# Fitting an antibody Fv to a Deinococcus response regulator

An arginine on a helix, with a methionine and a leucine close by, set a positive charge beside a hydrophobic patch on the target, a response regulator from Deinococcus. The binder was an antibody Fv. All structures and binding changes here were computed, not measured.

Target sequence: MTAAAVVRRVLIIEDCVEDALLLGLAFEDHAPGVEVQAVSDGASGVAYCQSPDPPQVVVLDLHLPGQTGLEILMQLRLQASVPVQVVCWSSHAHPAEVQAILDHGAVAYVEKPKEVTGFGQLVQSLLTL

Starting design: VH: QVQLQESGPGLVKPSETLSLTCTVSGFLIEYSVLHWVRQAPGKGLEWLGVIPNTTSTVYNTPFTSRLTISVDTSKNQFSLKLSSVTAADTAVYYCAREQGFALAHWGQGTLVTVSS VL: EIVLTQSPDFQSVTPKEKVTITCRASQSVMNYLHWYQQKPDQSPKLLIKHATQLVSGIPSRFSGSGSGTDFTLTINSLEAEDAATYYCQQSLNLLLTFGQGTKLEIK

Predicted starting complex, target first:
């Protein structure tokens, strides 16, 4: 593995506008130098990662309309310009699903914070992967 | 314990369809990344394709027109169909489970001979 | 397609000697390179993942090194049971490829 990269760009793949907004605002508050982009579907997320300078971190919702997080993780592995660090998040997941995404390249799974104050802690963990 | 077992006919006639089943246990097939790999007698390993979930497949380029890989979660079965076979398709066929980007678990393999 | 070229194709070796097998990739695969052992009439067995990580249960005489395009599998005091064919395999993406194999026989 390469040495840990400085996180300067984060992609959020999330169809829930409120969750994407809350995480984006938490980045503005706790890591204002980090560029954050949100997209609402897997195809847009994969396309974003095909540039020569893809994001260092992708936050991926496990449950998007019509797509699973495992499916998108595998598409990123096939189509991204280099492997990216993927953290999967959801309100709820089957333990076998969590194990599968960790076995296939996600660096972590986190449960979505239930309160706004939890988003700051999440941002800090995403910056120190 | 993780187990994979290939099954199917040992002999297939040229131009017909080769059909194999991999029966699995010890893991949830719907959350698994499963591959087919083959090996012609005396030759090296050749990757055929992968299904990272029940609806998406990726095939090795030479096989895209002849190969179908599918999953039946109710039967814990992972299947391969290869159409229009020739003698060049004679091989031992393996199913394999990916873990940590590597093929960590393999079935015992099943020899399929294509002969008139 | 990422082509993996192993060297040598075949080697006759004496027990207790050090054996080195190389794998060269046609483009960088970073550390997404894995090594397998296959004994006659058996399935392949994963030895080393991600170029250097020895799989649990594999003897410590096996080691891997390299990154990018050039990789090496080393057997550091060969045993008779190590007579087998060895394959490298890359998983940079879902389009997997294997090296052509290196067969080791005991003199």
């Amino acid at each position: 593995m390469t040495a840990a990269a400085v996180v300067r760009r984060v992609l959020i793949i999330e169809d829930c506008v409120e969750d994407a907004l809350l995480l984006g605002l938490a980045f503005e508050d706790h890591a204002p130098g980090v560029e954050v982009q949100a997209v609402s579907d897997g195809a847009s997320g994969v396309a974003y990662c095909q540039s020569p300078d893809p994001p260092q971190v992708v936050v991926l919702d496990l449950h998007l309309p019509g797509q699973t997080g495992l499916e998108i993780l595998m598409q990123l592995r096939l189509q991204a310009s280099v492997p990216v660090q993927v953290v999967c998040w959801s309100s709820h997941a089957h333990p076998a699903e969590v194990q599968a995404i960790l076995d296939h390249g996600a660096v972590a799974y986190v449960e979505k914070p239930k309160e706004v104050t939890g988003f700051g802690q999440l941002v800090q963990s995403l910056l120190t992967l | 314990q993780v187990q994979l077992q290939e099954s199917g006919p040992g002999l297939v006639k040229p131009s017909e369809t080769l059909s194999l089943t991999c029966t699995v246990s010890g893991f949830l097939i719907e959350y698994s990344v499963l591959h087919w790999v083959r090996q012609a007698p005396g030759k090296g390993l050749e990757w055929l394709g992968v299904i990272p979930n029940t609806t998406s497949t990726v095939y090795n380029t030479p096989f895209t027109s002849r190969l179908t890989i599918s999953v039946d979660t109710s039967k814990n079965q992972f299947s391969l169909k290869l159409s229009s076979v020739t003698a060049a398709d004679t091989a031992v066929y393996y199913c394999a489970r990916e873990q940590g980007f590597a093929l960590a678990h393999w079935g015992q393999g099943t020899l399929v001979t294509v002969s008139s | 397609e990422i082509v993996l070229t192993q060297s040598p194709d075949f080697q006759s070796v004496t027990p207790k000697e050090k054996v080195t097998i190389t794998c060269r990739a046609s483009q960088s695969v970073m550390n997404y390179l894995h090594w397998y052992q296959q004994k006659p009439d058996q399935s392949p067995k994963l030895l080393i993942k991600h170029a250097t990580q020895l799989v649990s249960g594999i003897p410590s005489r096996f080691s891997g090194s390299g990154s990018g395009t050039d990789f090496t599998l080393t057997i550091n005091s060969l045993e008779a049971e190590d007579a087998a064919t060895y394959y490298c395999q890359q998983s940079l993406n879902l389009l997997l490829t294997f090296g052509q194999g290196t067969k080791l026989e005991i003199k």

Binder residues carry H: (heavy chain) or L: (light chain) and are numbered sequentially along each chain; target residues have no prefix. Each trial edited the reference, the best design so far, and was compared with it.

1. H:N53S replaced a CDR-H2 asparagine that lay against E71. The predicted consequence for complex formation was a gain, and the variant became the reference. Both H:S53 and H:T55 formed hydrogen bonds to E71, and H:E98 gained one to H104. The smaller side chain probably let the loop settle more comfortably around the glutamate.

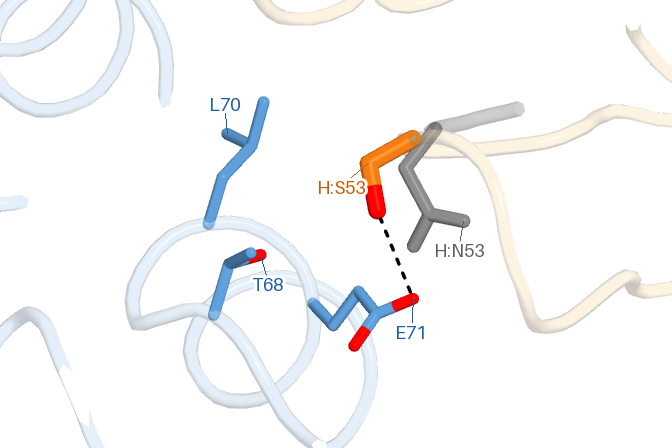
H:N53S beside T68, L70 and E71, with the old side chain gray, the new one orange and target residues blue. Each close-up shows one of several predicted models, with close polar atoms joined by dashes; the description keeps to bonds found in a majority of the models.

2. H:L28I+H:G100N changed a CDR-H1 leucine that grazed H94 and A96 and a CDR-H3 glycine that grazed D103. Following these edits, predicted binding was enhanced, and both were carried forward. The isoleucine remained peripheral, H:N100 made a backbone-to-backbone hydrogen bond with D103, and H:S53 lost its bond to E71. Glycine had made the same backbone bond in the starting design, so asparagine may have steadied it, but neither edit was tested alone.

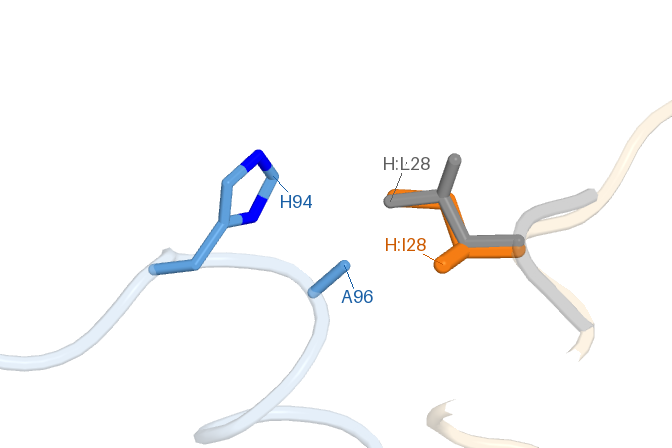
H:L28I beside H94 and A96.

3. H:Y31K put lysine in place of a CDR-H1 tyrosine resting on H94, A96 and E97. The binder's modelled grip was thereby greatly loosened. The variant could not be placed reliably on the target, leaving its contacts unknown. A flexible, charged chain was presumably a poor substitute for the broad ring.

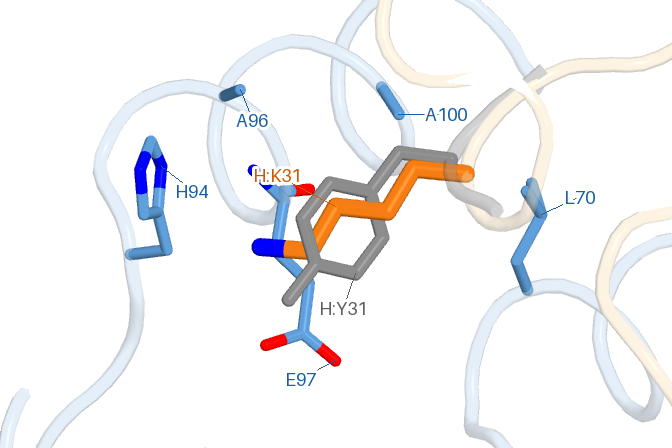
H:Y31K laid onto the reference pose, near H94, A96 and E97.

4. H:Y31R+H:P52M replaced the same tyrosine and a CDR-H2 proline that touched M74. The computed result was a large loss of binding. The binder shifted, bringing H:R31 against A100 and H:M52 against M74 and L78. H:R97 gained a salt bridge with D103, but H:V33 left L70 and M74. Losing the tyrosine was a plausible cause, given trial 3, although the methionine's share could not be separated.

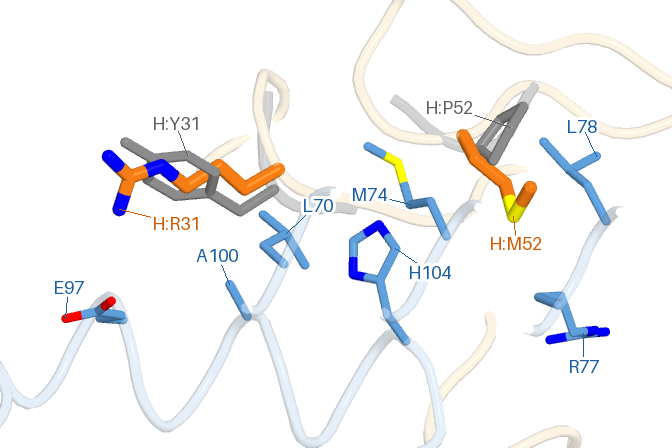
H:Y31R+H:P52M near M74, L78 and A100, with the old binder laid onto the new pose.

5. H:P52D+H:F101M exchanged the proline on M74 and a CDR-H3 phenylalanine nestled against R77, H104 and G105. Following these edits, predicted binding was sharply reduced. H:M101 kept those three partners and added a backbone bond with D103. H:D52 touched L70 instead of M74, while H:S53 and H:T55 lost their hold on E71. A carboxylate may have been unwelcome between hydrophobic side chains and a glutamate.

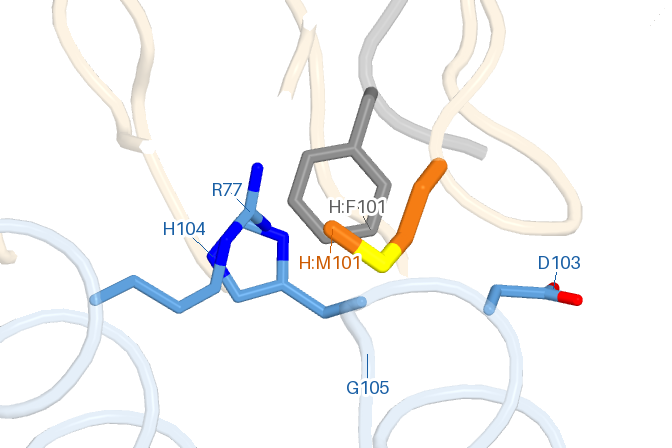
H:F101M, one edit of the pair, with R77, D103, H104 and G105.

6. H:F101M alone removed the ring from R77, H104 and G105. The modelled grip was loosened. Methionine again reached all three and bonded to the D103 backbone, but H:Y31 lost contact with H94 and H:V33 with L70. A flat ring probably seated the binder better. The milder loss than in trial 5 suggested that H:P52D had done additional harm.

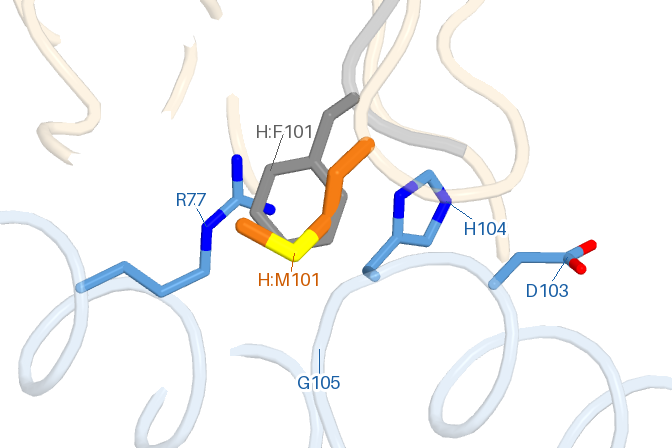
H:F101M alone, with R77, D103, H104 and G105.

7. H:N100Y enlarged the residue whose backbone was bonded to that of D103. For complex formation, the prediction was a loss. Tyrosine preserved the bond and also leaned on D103, so the contacts did not explain the result.

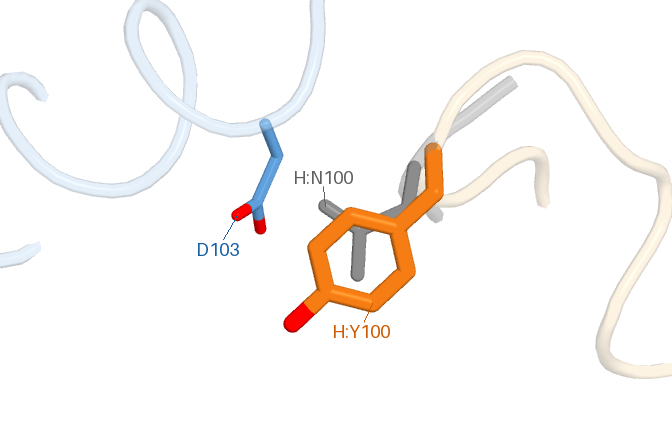
H:N100Y beside D103.

8. H:P52F substituted an aromatic ring for the proline on M74. Following this edit, computed binding was enhanced, and the variant became the reference. Phenylalanine covered both E71 and M74. H:T55 gave up its hydrogen bonds to E71, while H:S56 gained one and H:S53 bonded to T68 and the E71 backbone. The ring likely offered more nonpolar surface to the methionine and to the glutamate's carbon stem.

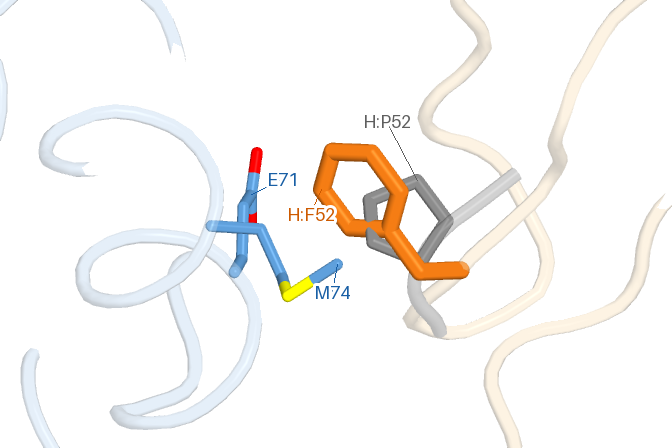
H:P52F beside E71 and M74.

9. H:S53D placed an acid where serine had bonded to T68 and the E71 backbone. The predicted grip slackened. Aspartate kept a bond to T68 but pressed against E71, which lost its bond from H:S56. Repulsion between the neighboring carboxylates was the likely cause.

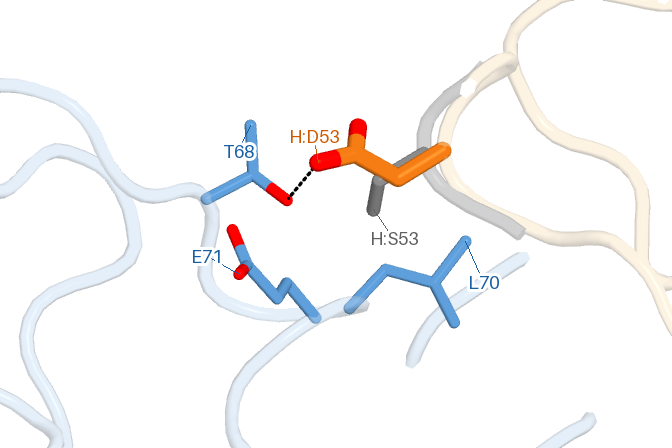
H:S53D with T68, L70 and E71.

10. H:Y31H+L:L96T changed the tyrosine on H94, A96 and E97 and a CDR-L3 leucine that brushed R77. The computed consequence was a loss of binding. Histidine retained A96 and E97 but missed H94, threonine made no lasting contact, and H:Q99 left D103. The smaller ring may have covered too little surface, though either edit could have contributed.

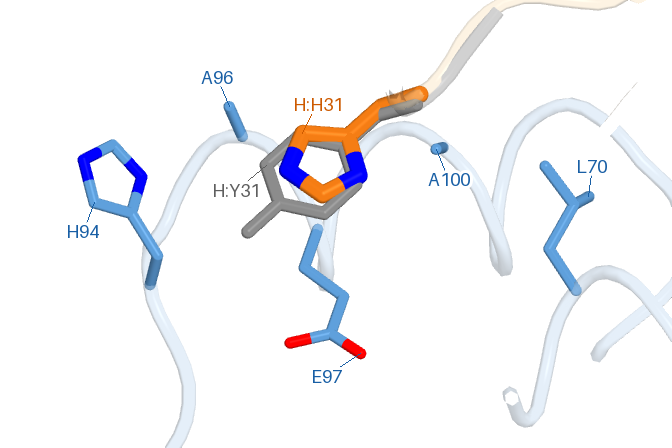
H:Y31H near H94, A96 and E97.

11. H:F101K introduced a positive charge where the ring met R77, H104 and G105. Following this edit, predicted binding was greatly reduced. Lysine retained only R77, and H:Q99 lost contact with D103. Like charges side by side, together with lost packing, probably explained why lysine cost more than methionine had.

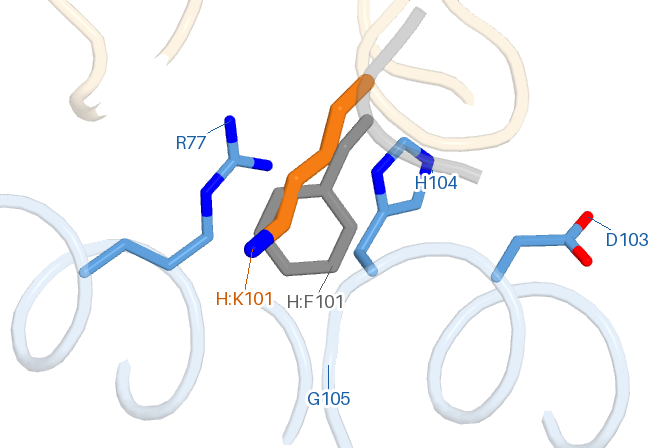
H:F101K with R77, D103, H104 and G105.

12. L:S91E lengthened a CDR-L3 serine that scarcely reached R77. The modelled grip stayed about as it was, and the edit was not kept. Glutamate formed a salt bridge with R77, but L:L94 lost its contact there. Since H:E98 already paired with this arginine, a second acid may only have offset the lost packing and the cost of shedding water.

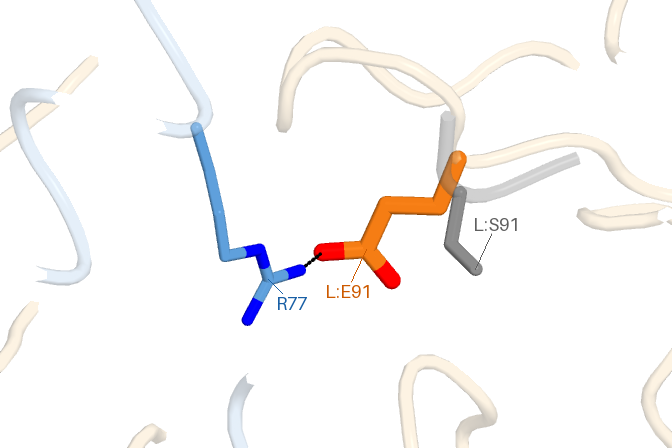
L:S91E beside R77.

13. H:S53G removed the side chain of the serine bonded to T68 and the E71 backbone. This made essentially no difference to predicted complex formation, and the reference kept its serine. Glycine only skimmed E71, suggesting that the hydrogen bonds were worth little and that serine's advantage over asparagine had lain in its size.

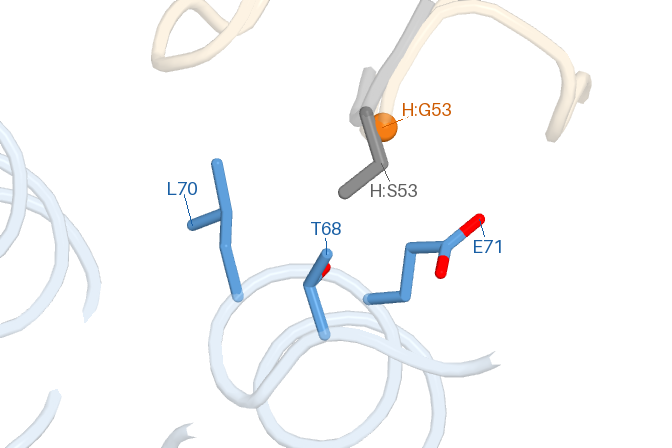
H:S53G with T68, L70 and E71.

14. H:F52Y+L:S91M added a hydroxyl to the ring on E71 and M74 and replaced the serine at the edge of R77. Following these edits, computed binding was reduced. Both new residues made much the same contacts as the old, but L:L94 again lost R77. Either an awkwardly placed hydroxyl or crowding by methionine might have been responsible.

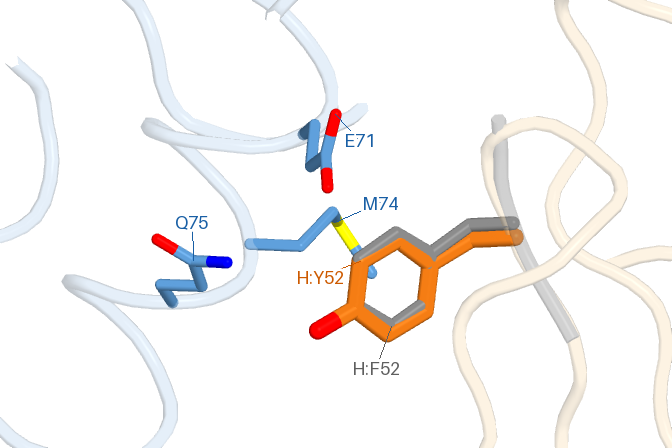
H:F52Y with E71, M74 and Q75.

The best design was that of trial 8, carrying H:L28I+H:P52F+H:N53S+H:G100N. It was predicted to bind far better than the start, with a confidently modelled interface.

Final design: VH: QVQLQESGPGLVKPSETLSLTCTVSGFIIEYSVLHWVRQAPGKGLEWLGVIFSTTSTVYNTPFTSRLTISVDTSKNQFSLKLSSVTAADTAVYYCAREQNFALAHWGQGTLVTVSS VL: EIVLTQSPDFQSVTPKEKVTITCRASQSVMNYLHWYQQKPDQSPKLLIKHATQLVSGIPSRFSGSGSGTDFTLTINSLEAEDAATYYCQQSLNLLLTFGQGTKLEIK

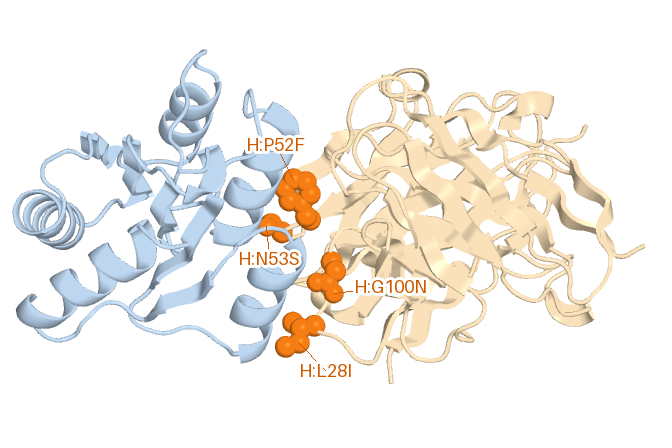
The final complex, with the target pale blue, the binder pale orange and side chains that differ from the start as orange spheres.

The predictions favored three aromatic side chains: H:Y31 on H94, A96 and E97; H:F52 on E71 and M74; and H:F101 on R77, H104 and G105. Around them, H:V33, L:L94 and L:L95 covered the hydrophobic L70, M74 and L78, while H:E98 paired with R77. A small, uncharged residue suited H:53, and asparagine outranked tyrosine at H:100, where the backbone bonded to D103. The predictions disfavored positive charge at H:31 or H:101, acids at H:53 and probably H:52, and a flexible chain in place of the H:F101 ring. Overall, they tended to reward well-fitted packing more than an extra hydrogen bond or salt bridge.